The target is a lectin-like protein from Scyliorhinus.

Target sequence: MKSDMEKRIHNNGNHQCPQVDKRLCPEGVVHFGHCFTFVSQKMDWKSAEAHCQNLAPGSHLASIHCKKQHDIILSMIPKVKEKHMTTWIGMHDIKTEGIHVWIDDSPTDFAKWYPGEPNNEGNEDCVQIIDKKTIGWNDESCRLKYPFICSHKLSCS

Starting binder sequence: DLYVRIAERRIRILRRLARRFKREHREVHERGGDDERALDLYLFYSEEAWRVKKRLDRYLRRNQ

Predicted complex (target, then binder):
């Protein structure tokens, strides 16, 4: 009985988008209909966003909305000396100081700030993941160059 | 309140140190370098200021 169910693992009986074209996420990881891509080239935040927009329609620097999604994104970031590389994400307060929003206009419903962040002092308008004593988010000058994560929705059709 | 004044002064000092090391890190990074020590010191003083602020806020709520 259990053997028959195990033999049917290859069936396309699931109710999610089984026909998602993996060619739309060739160098990334698919999670709940989104493609996440790590880009190792170091760019300032605005140039990184522009690069993401050129990768696919509707692509932006990645937004993060829960712990599971955060962990998946972390798994994509290479480690140097057993620490994840500092990496740009899509959060910023460029338009209104102290009001952090996602560049893809998704809800600000999750955050994992490094202790003491954000401090909302001066020209630190862009957000990065850092891995020091713990893993968390840090606001930093948008002009500094780091690798980054892009994200876009995948179409089922 | 003496406790409040001492805590507020300590927060100002810690925040000033954090800003100094954040600026130092940024200046080195803009020249193509990497100053991990300055970033670590920024994070340390920023976190300590945050911890002192949390204790002060709790104290003020209890004594209001």
């Amino acid at each position: 009985m259990k053997s028959d169910m195990e033999k049917r693992i290859h069936n396309n009986g699931n109710h999610q988008c089984p026909q998602v074209d993996k060619r739309l996420c060739p160098e990334g990881v698919v999670h709940f209909g989104h493609c996440f891509t790590f880009v190792s080239q170091k760019m300032d935040w605005k140039s990184a966003e522009a690069h993401c927009q050129n990768l696919a329609p509707g692509s932006h620097l990645a937004s993060i909305h829960c712990k599971k999604q955060h962990d998946i994104i972390l798994s994509m970031i290479p480690k140097v000396k057993e620490k994840h590389m500092t990496t740009w994400i899509g959060m910023h307060d460029i338009k209104t100081e102290g009001i952090h929003v996602w560049i893809d206009d998704s809800p600000t419903d999750f955050a994992k700030w490094y202790p003491g962040e954000p401090n909302n002092e001066g020209n630190e308008d862009c957000v990065q993941i850092i891995d020091k004593k713990t893993i968390g988010w840090n606001d930093e000058s948008c002009r500094l160059k780091y690798p980054f994560i892009c994200s876009h929705k995948l179409s089922c059709s | 309140d003496l406790y409040v004044r001492i805590a507020e002064r300590r927060i100002r000092i810690l925040r000033r140190l954090a800003r100094r090391f954040k600026r130092e890190h940024r200046e080195v990074h803009e020249r193509g370098g990497d100053d991990e020590r300055a970033l670590d010191l920024y994070l340390f003083y920023s976190e300590e200021a945050w911890r002192v602020k949390k204790r002060l806020d709790r104290y003020l709520r209890r004594n209001q």

All structures and binding effects here come from computation, not from measurement.

## Design 1: R26K

R26K is predicted to render the binder about as potent as the starting design, which remains the running best. On binder helix 1, R26 forms a salt bridge with target E140 and rests against S141 and L144. Lysine keeps only the S141 contact, so the bridge seems dispensable here.

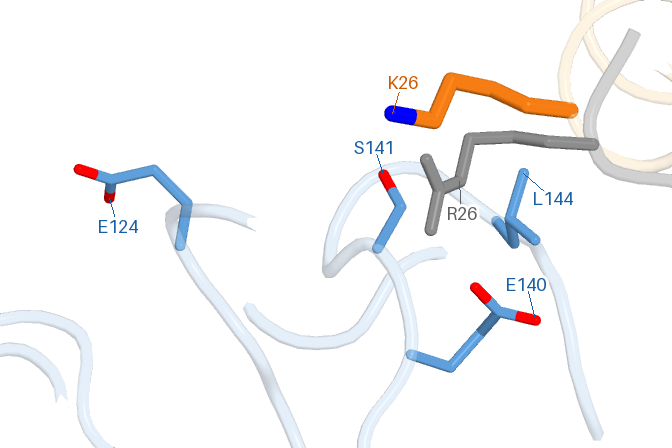
R26K, with the old side chain in gray, the new one in orange, and target E124, E140, S141 and L144 in blue. Each close-up shows one of several predicted models, with close polar atoms joined by dashes; the text counts only contacts that most of the models share.

## Design 2: R26K, L39N, L43P, E47D

After R26K, L39N, L43P and E47D, predicted binding deteriorates. On helix 2 of the running best, L39 touches target K132, L43 lies against target Y114, I130 and K132, and E47 meets target P115. The variant has no reliable placement. Proline may disrupt the helix, but its effect is not isolated.

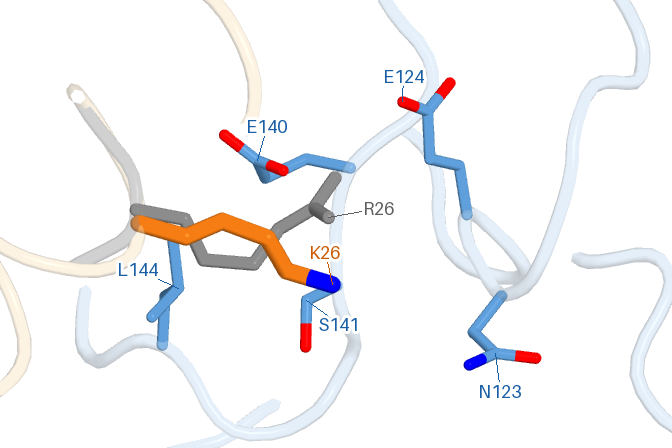
R26K, overlaid on the earlier pose, near target E140, S141 and L144.

## Design 3: R26P

Note: R26P is expected to weaken the complex. No dependable binding geometry emerges. Since lysine is tolerated without arginine's contacts to target E140 and L144, the likelier problem is that proline distorts helix 1 or removes the positive charge.

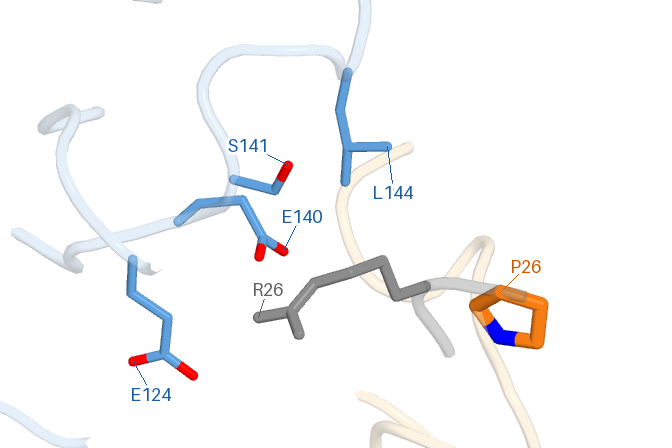
R26P, overlaid on the earlier pose, near target E124, E140, S141 and L144.

## Design 4: R19H

My guess from the model is that R19H leaves binding about unchanged, and it is not carried forward. On helix 1, histidine exchanges arginine's salt bridge with target E121 for a hydrogen bond and still lies against that residue. A polar contact appears sufficient here.

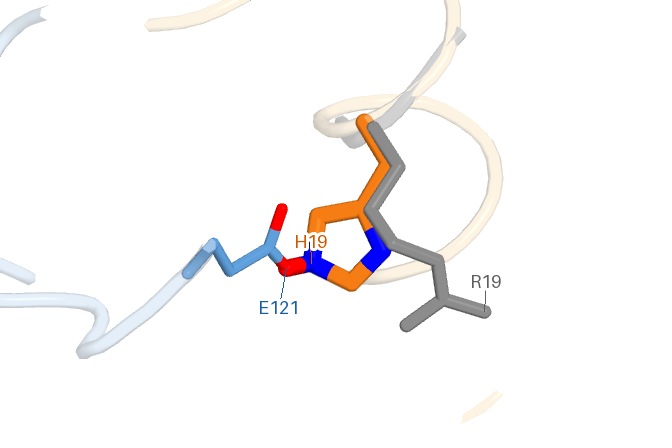
R19H beside target E121.

## Design 5: H29A, L39S, L43Y, E47N

H29A, L39S, L43Y and E47N are predicted to render the binder less potent than the running best. Binder H29, on helix 1, sits against target L144 and Y146 and hydrogen-bonds to the K145 backbone. Alanine lacks that ring, and tyrosine at 43 may crowd target Y114 and I130. The variant's placement is uncertain, and the four effects cannot be separated.

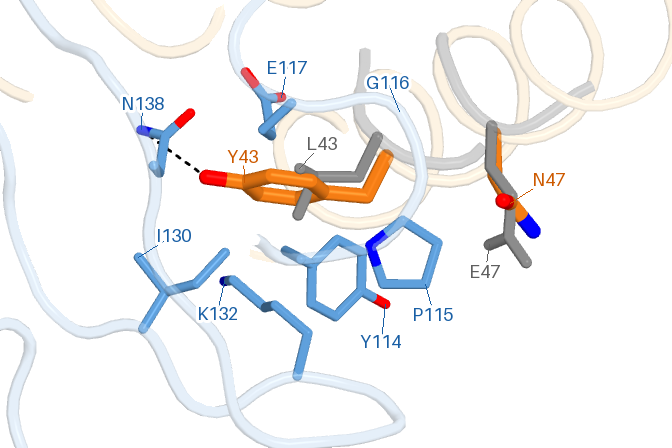
L43Y and E47N near target Y114, P115, I130 and K132.

## Design 6: Y42M

After Y42M, predicted binding improves, and this design becomes the running best. On helix 2, Y42 hydrogen-bonds to target E117 and N119, whereas methionine only grazes target E117 and N138. Binder S46 also loses its bond to the target G116 backbone. These thinner contacts do not explain the gain.

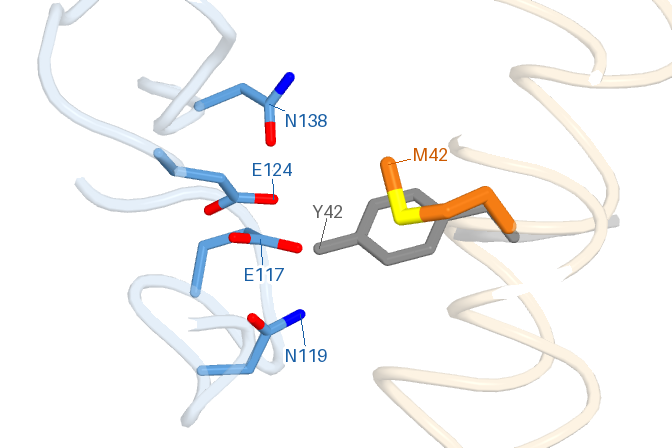
Y42M among target E117, N119, E124 and N138.

## Design 7: S46E

Note: S46E is expected to weaken the complex. In the running best, S46 on helix 2 hydrogen-bonds to target N119. The variant cannot be placed with confidence. Glutamate is longer and negatively charged, so it may crowd this target loop or be repelled by its E117.

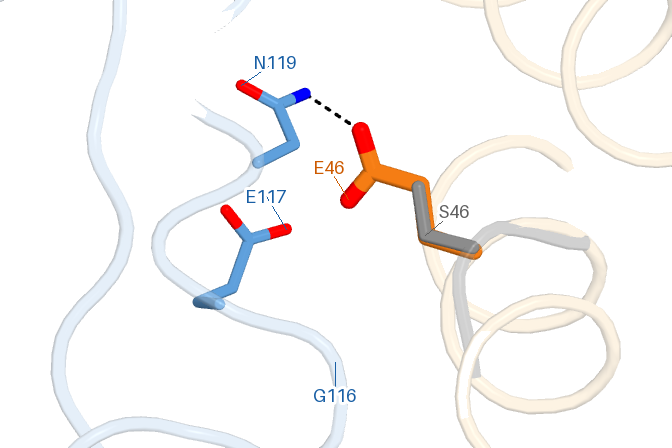
S46E beside target G116, E117 and N119.

## Design 8: R15I, R26E, S46D, E47D

My guess from the model is that R15I, R26E, S46D and E47D greatly weaken binding. Beforehand, binder R15 brushes target E121, R26 touches target L144, S46 bonds to target N119, and E47 pairs with target K133. No trustworthy pose results. New acids at 26 and 46 could be repelled by target E140 and E117, though neither is tested alone.

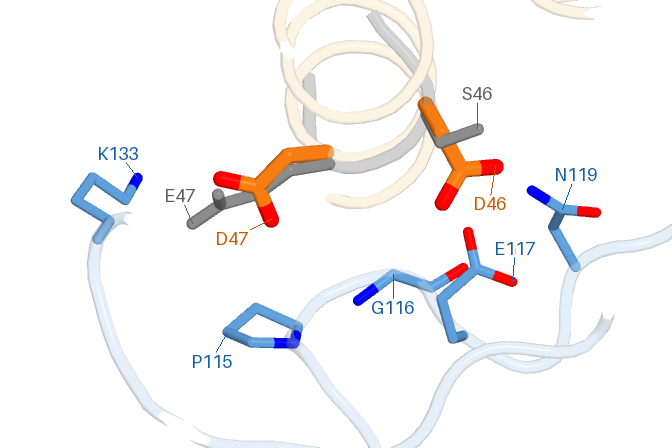
E47D and S46D, overlaid on the earlier pose, near target P115, E117, N119 and K133.

## Design 9: D40W

D40W is predicted to render the binder far less potent than the running best. D40, on helix 2, forms a salt bridge with target K132. Tryptophan removes the charge and adds a large ring, and the model finds no convincing complex. Either change could be responsible.

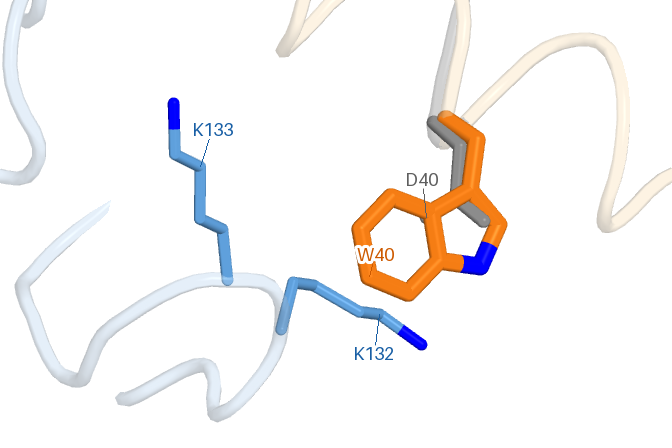
D40W beside target K132 and K133.

## Design 10: K22N, E36Q, L39K, L43I

After K22N, E36Q, L39K and L43I, predicted binding deteriorates sharply. The neutral amides cannot keep the salt bridges from binder K22 to target E124 and from binder E36 to target K132. Both leucines also touch target K132. The new contacts are uncertain, and no single replacement can be blamed.

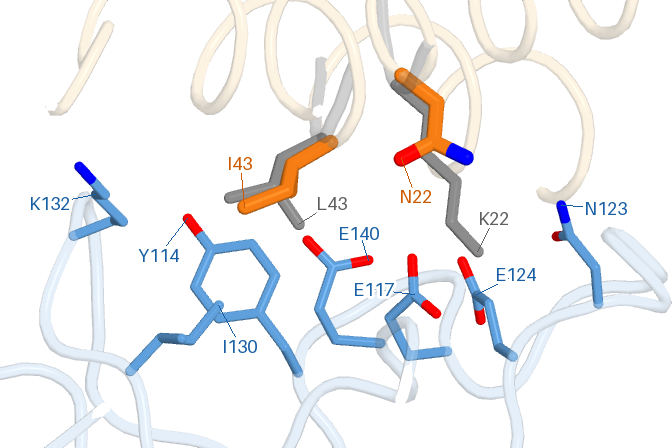
K22N and L43I, overlaid on the earlier pose, near target Y114, E124, I130, K132 and E140.

## Design 11: L39K

Note: L39K alone is expected to strengthen the complex, and it joins Y42M in the running best. Leucine at this helix 2 position leans on target K132. Lysine instead forms a salt bridge with target E140 and hydrogen-bonds to Q128 and Y146, suggesting that its long, charged side chain reaches partners leucine cannot use. Binder K22 also switches its salt bridge from target E124 to D125. A losing combination, such as design 10, can therefore contain a useful replacement.

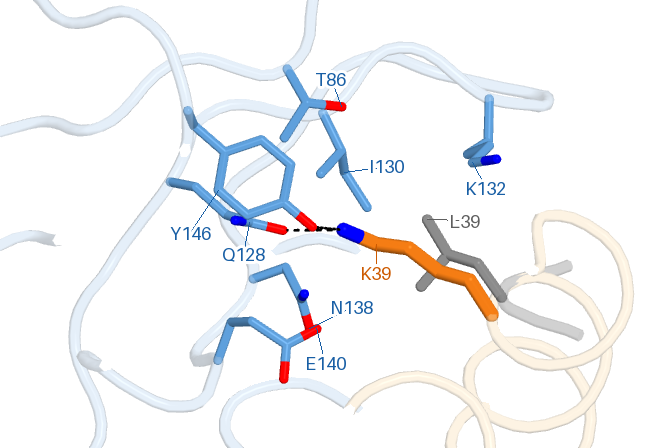
L39K among target Q128, K132, E140 and Y146.

## Design 12: D40W

My guess from the model is that D40W, now alongside binder K39, greatly weakens binding. Aspartate still pairs with target K132 in the running best, and the tryptophan variant again lacks a reliable pose. The repeat suggests that a small acid suits this spot.

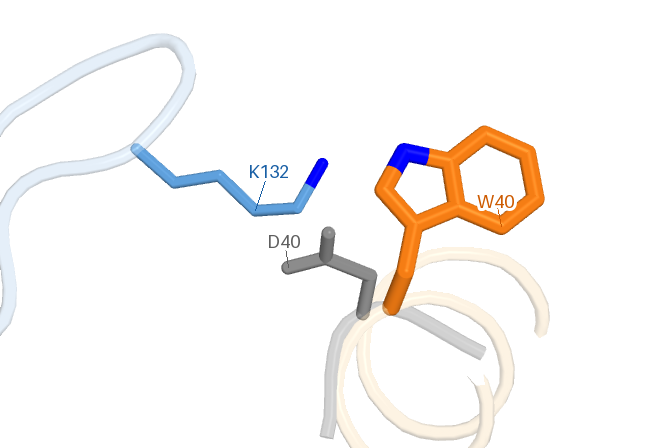
D40W beside target K132.

## Design 13: A18S, E27A, M42W, W50H

A18S, E27A, M42W and W50H are predicted to render the binder far more potent, and all four enter the running best. Where methionine only skims the target, W42 hydrogen-bonds to target E117 and lies against I130 and N138. Its indole offers both a donor and a broad surface.

On helix 1, S18 gains light contact with target E117 and N119, while position 27 has no steady contact before or after. On helix 2, H50 keeps tryptophan's contact with target P115 but not G116. Elsewhere, binder R15 gains hydrogen bonds to target N119, while binder K22 and E36 lose their bridges to target D125 and K132, respectively. W42 is a plausible contributor, but the gain belongs to the group.

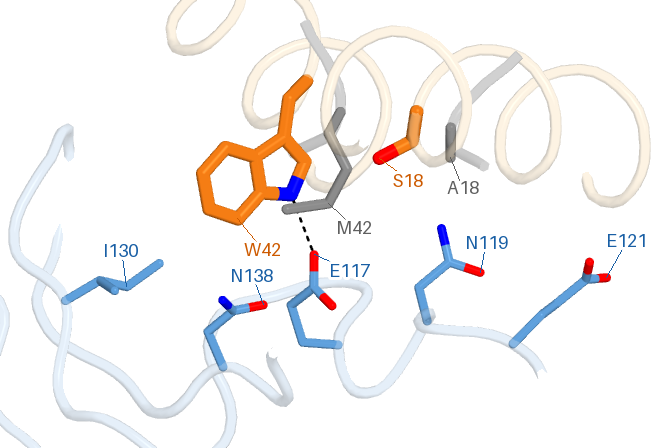
M42W and A18S near target E117, N119, I130 and N138.

## Design 14: R15L, R19N, K22S, H50V

After R15L, R19N, K22S and H50V, predicted binding deteriorates severely. In the running best, R15 bonds to target N119 and the G116 and P118 backbones, R19 pairs with target E121, and K22 with target E117 and D139. H50 touches target P115. The variant has no settled placement, plausibly because helix 1 loses long, positive side chains facing an acidic surface.

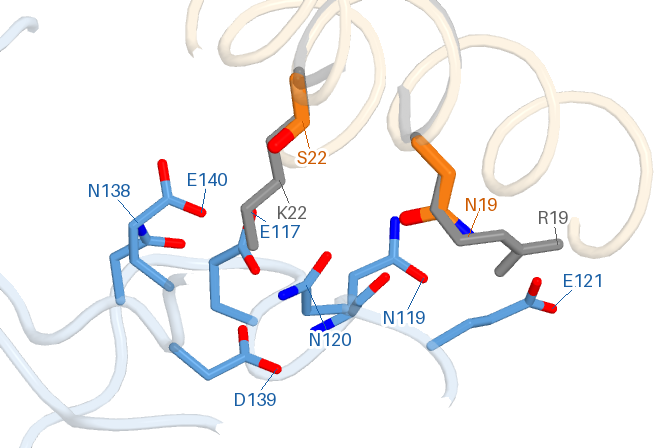
K22S and R19N, overlaid on the earlier pose, near target E117, N119, E121 and D139.

## Design 15: R15T, R19Q, K22N, L43D

Note: R15T, R19Q, K22N and L43D are expected to weaken the complex greatly. The same helix 1 charges disappear, and aspartate replaces the leucine lying against target Y114, I130 and K132. No reliable pose emerges. Lost salt bridges and an acid on a largely nonpolar patch could both contribute.

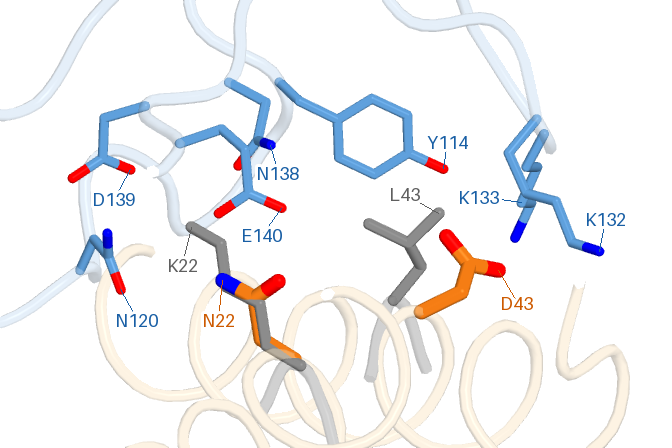
K22N and L43D, overlaid on the earlier pose, near target Y114, K132, N138 and D139.

## Design 16: L43M

My guess from the model is that L43M greatly weakens binding. Methionine touches the same target residues as leucine, Y114, I130 and K132, so the local contacts do not explain the drop. Farther off, binder R26 loses its packing against target E140 and its bond to S141, and binder E36 loses a bridge to target K81. The different shape may shift how the binder sits.

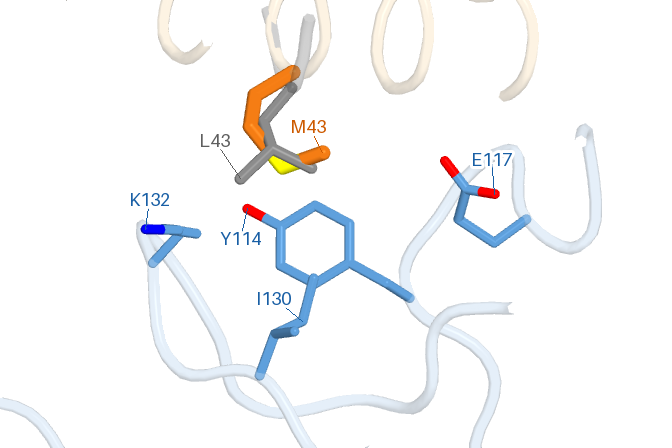
L43M among target Y114, E117, I130 and K132.

## Design 17: A7L, W42E, R55E, D57N

A7L, W42E, R55E and D57N are predicted to render the binder far less potent than the running best. Binder A7 on helix 1 and R55 and D57 on helix 2 have no steady target contacts. Suspicion falls on W42E, which puts an acid where the indole bonds to target E117. The variant's pose is uncertain, however, and the other replacements could affect the binder's fold.

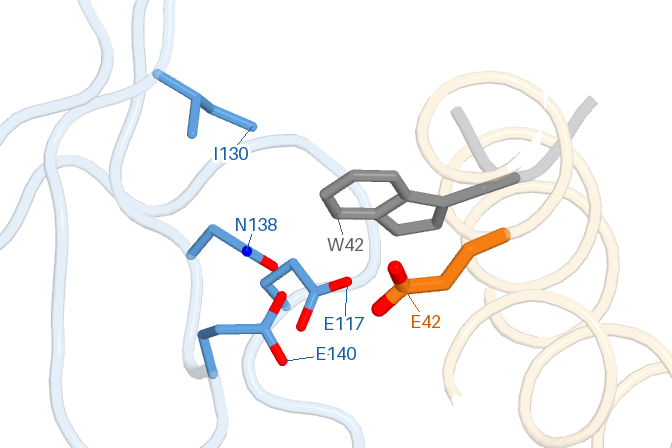
W42E near target E117, I130, N138 and E140.

## Design 18: W42V

After W42V, predicted binding deteriorates sharply, and no dependable complex is found. Valine's side chain cannot hydrogen-bond to target E117 and is probably too short to cover I130 and N138. This single replacement supports an important role for binder W42.

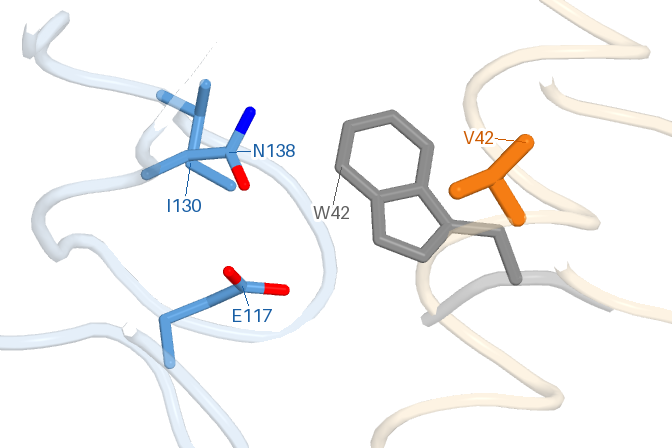
W42V near target E117, I130 and N138.

## Design 19: S46H

Note: S46H is expected to weaken the complex greatly. Binder S46 now hydrogen-bonds to target E117 and the P115 backbone, while the histidine variant cannot be placed reliably. Together with S46E, this suggests little room for a larger side chain against the loop.

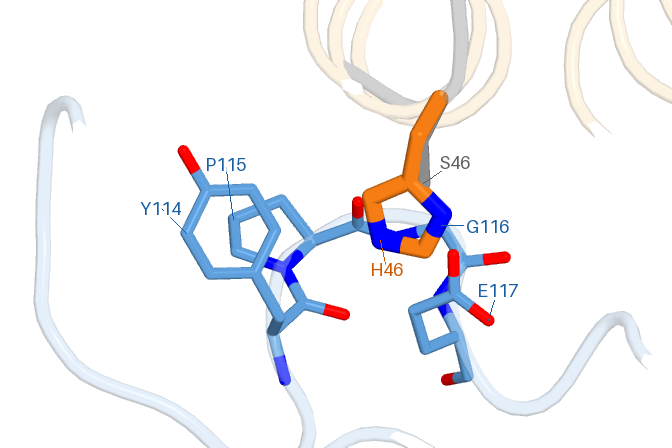
S46H, overlaid on the earlier pose, near target Y114, P115, G116 and E117.

## The overall best

Design 13 is the overall best and is predicted to bind far better than the start, with a confidently modelled interface. Relative to the start, it carries A18S, E27A, L39K, Y42W (by way of methionine) and W50H.

Final binder sequence: DLYVRIAERRIRILRRLSRRFKREHRAVHERGGDDERAKDLWLFYSEEAHRVKKRLDRYLRRNQ

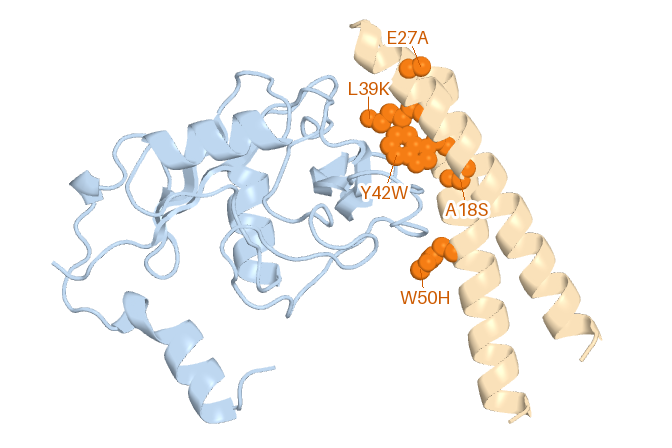
The final complex, with the target in pale blue, the binder in pale orange, and side chains that differ from the start as orange spheres.

## What this target wants from a binder

On binder helix 1, the predictions favor long, positive side chains at 15, 19 and 22, facing the target's G116 to E121 loop and D139. That evidence comes from grouped replacements, and histidine is tolerated at 19 in the starting design. Binder position 26 accepts arginine or lysine near target E140 and S141. Binder H29 rests on target L144 and Y146, and binder E30 pairs with target R143, though neither is tested alone.

On helix 2, the predictions favor aspartate at 40 for target K132, tryptophan at 42 for target E117, I130 and N138, and a small serine at 46 against the loop. They favor leucine at 43 for target Y114, I130 and K132, where even methionine fares much worse. Lysine at 39 helps when introduced, although its contacts do not persist in the final model.

The predictions disfavor proline within the helices, stripping positive charge from helix 1's binding face, tryptophan at 40, valine or probably an acid at 42, and larger side chains at 46.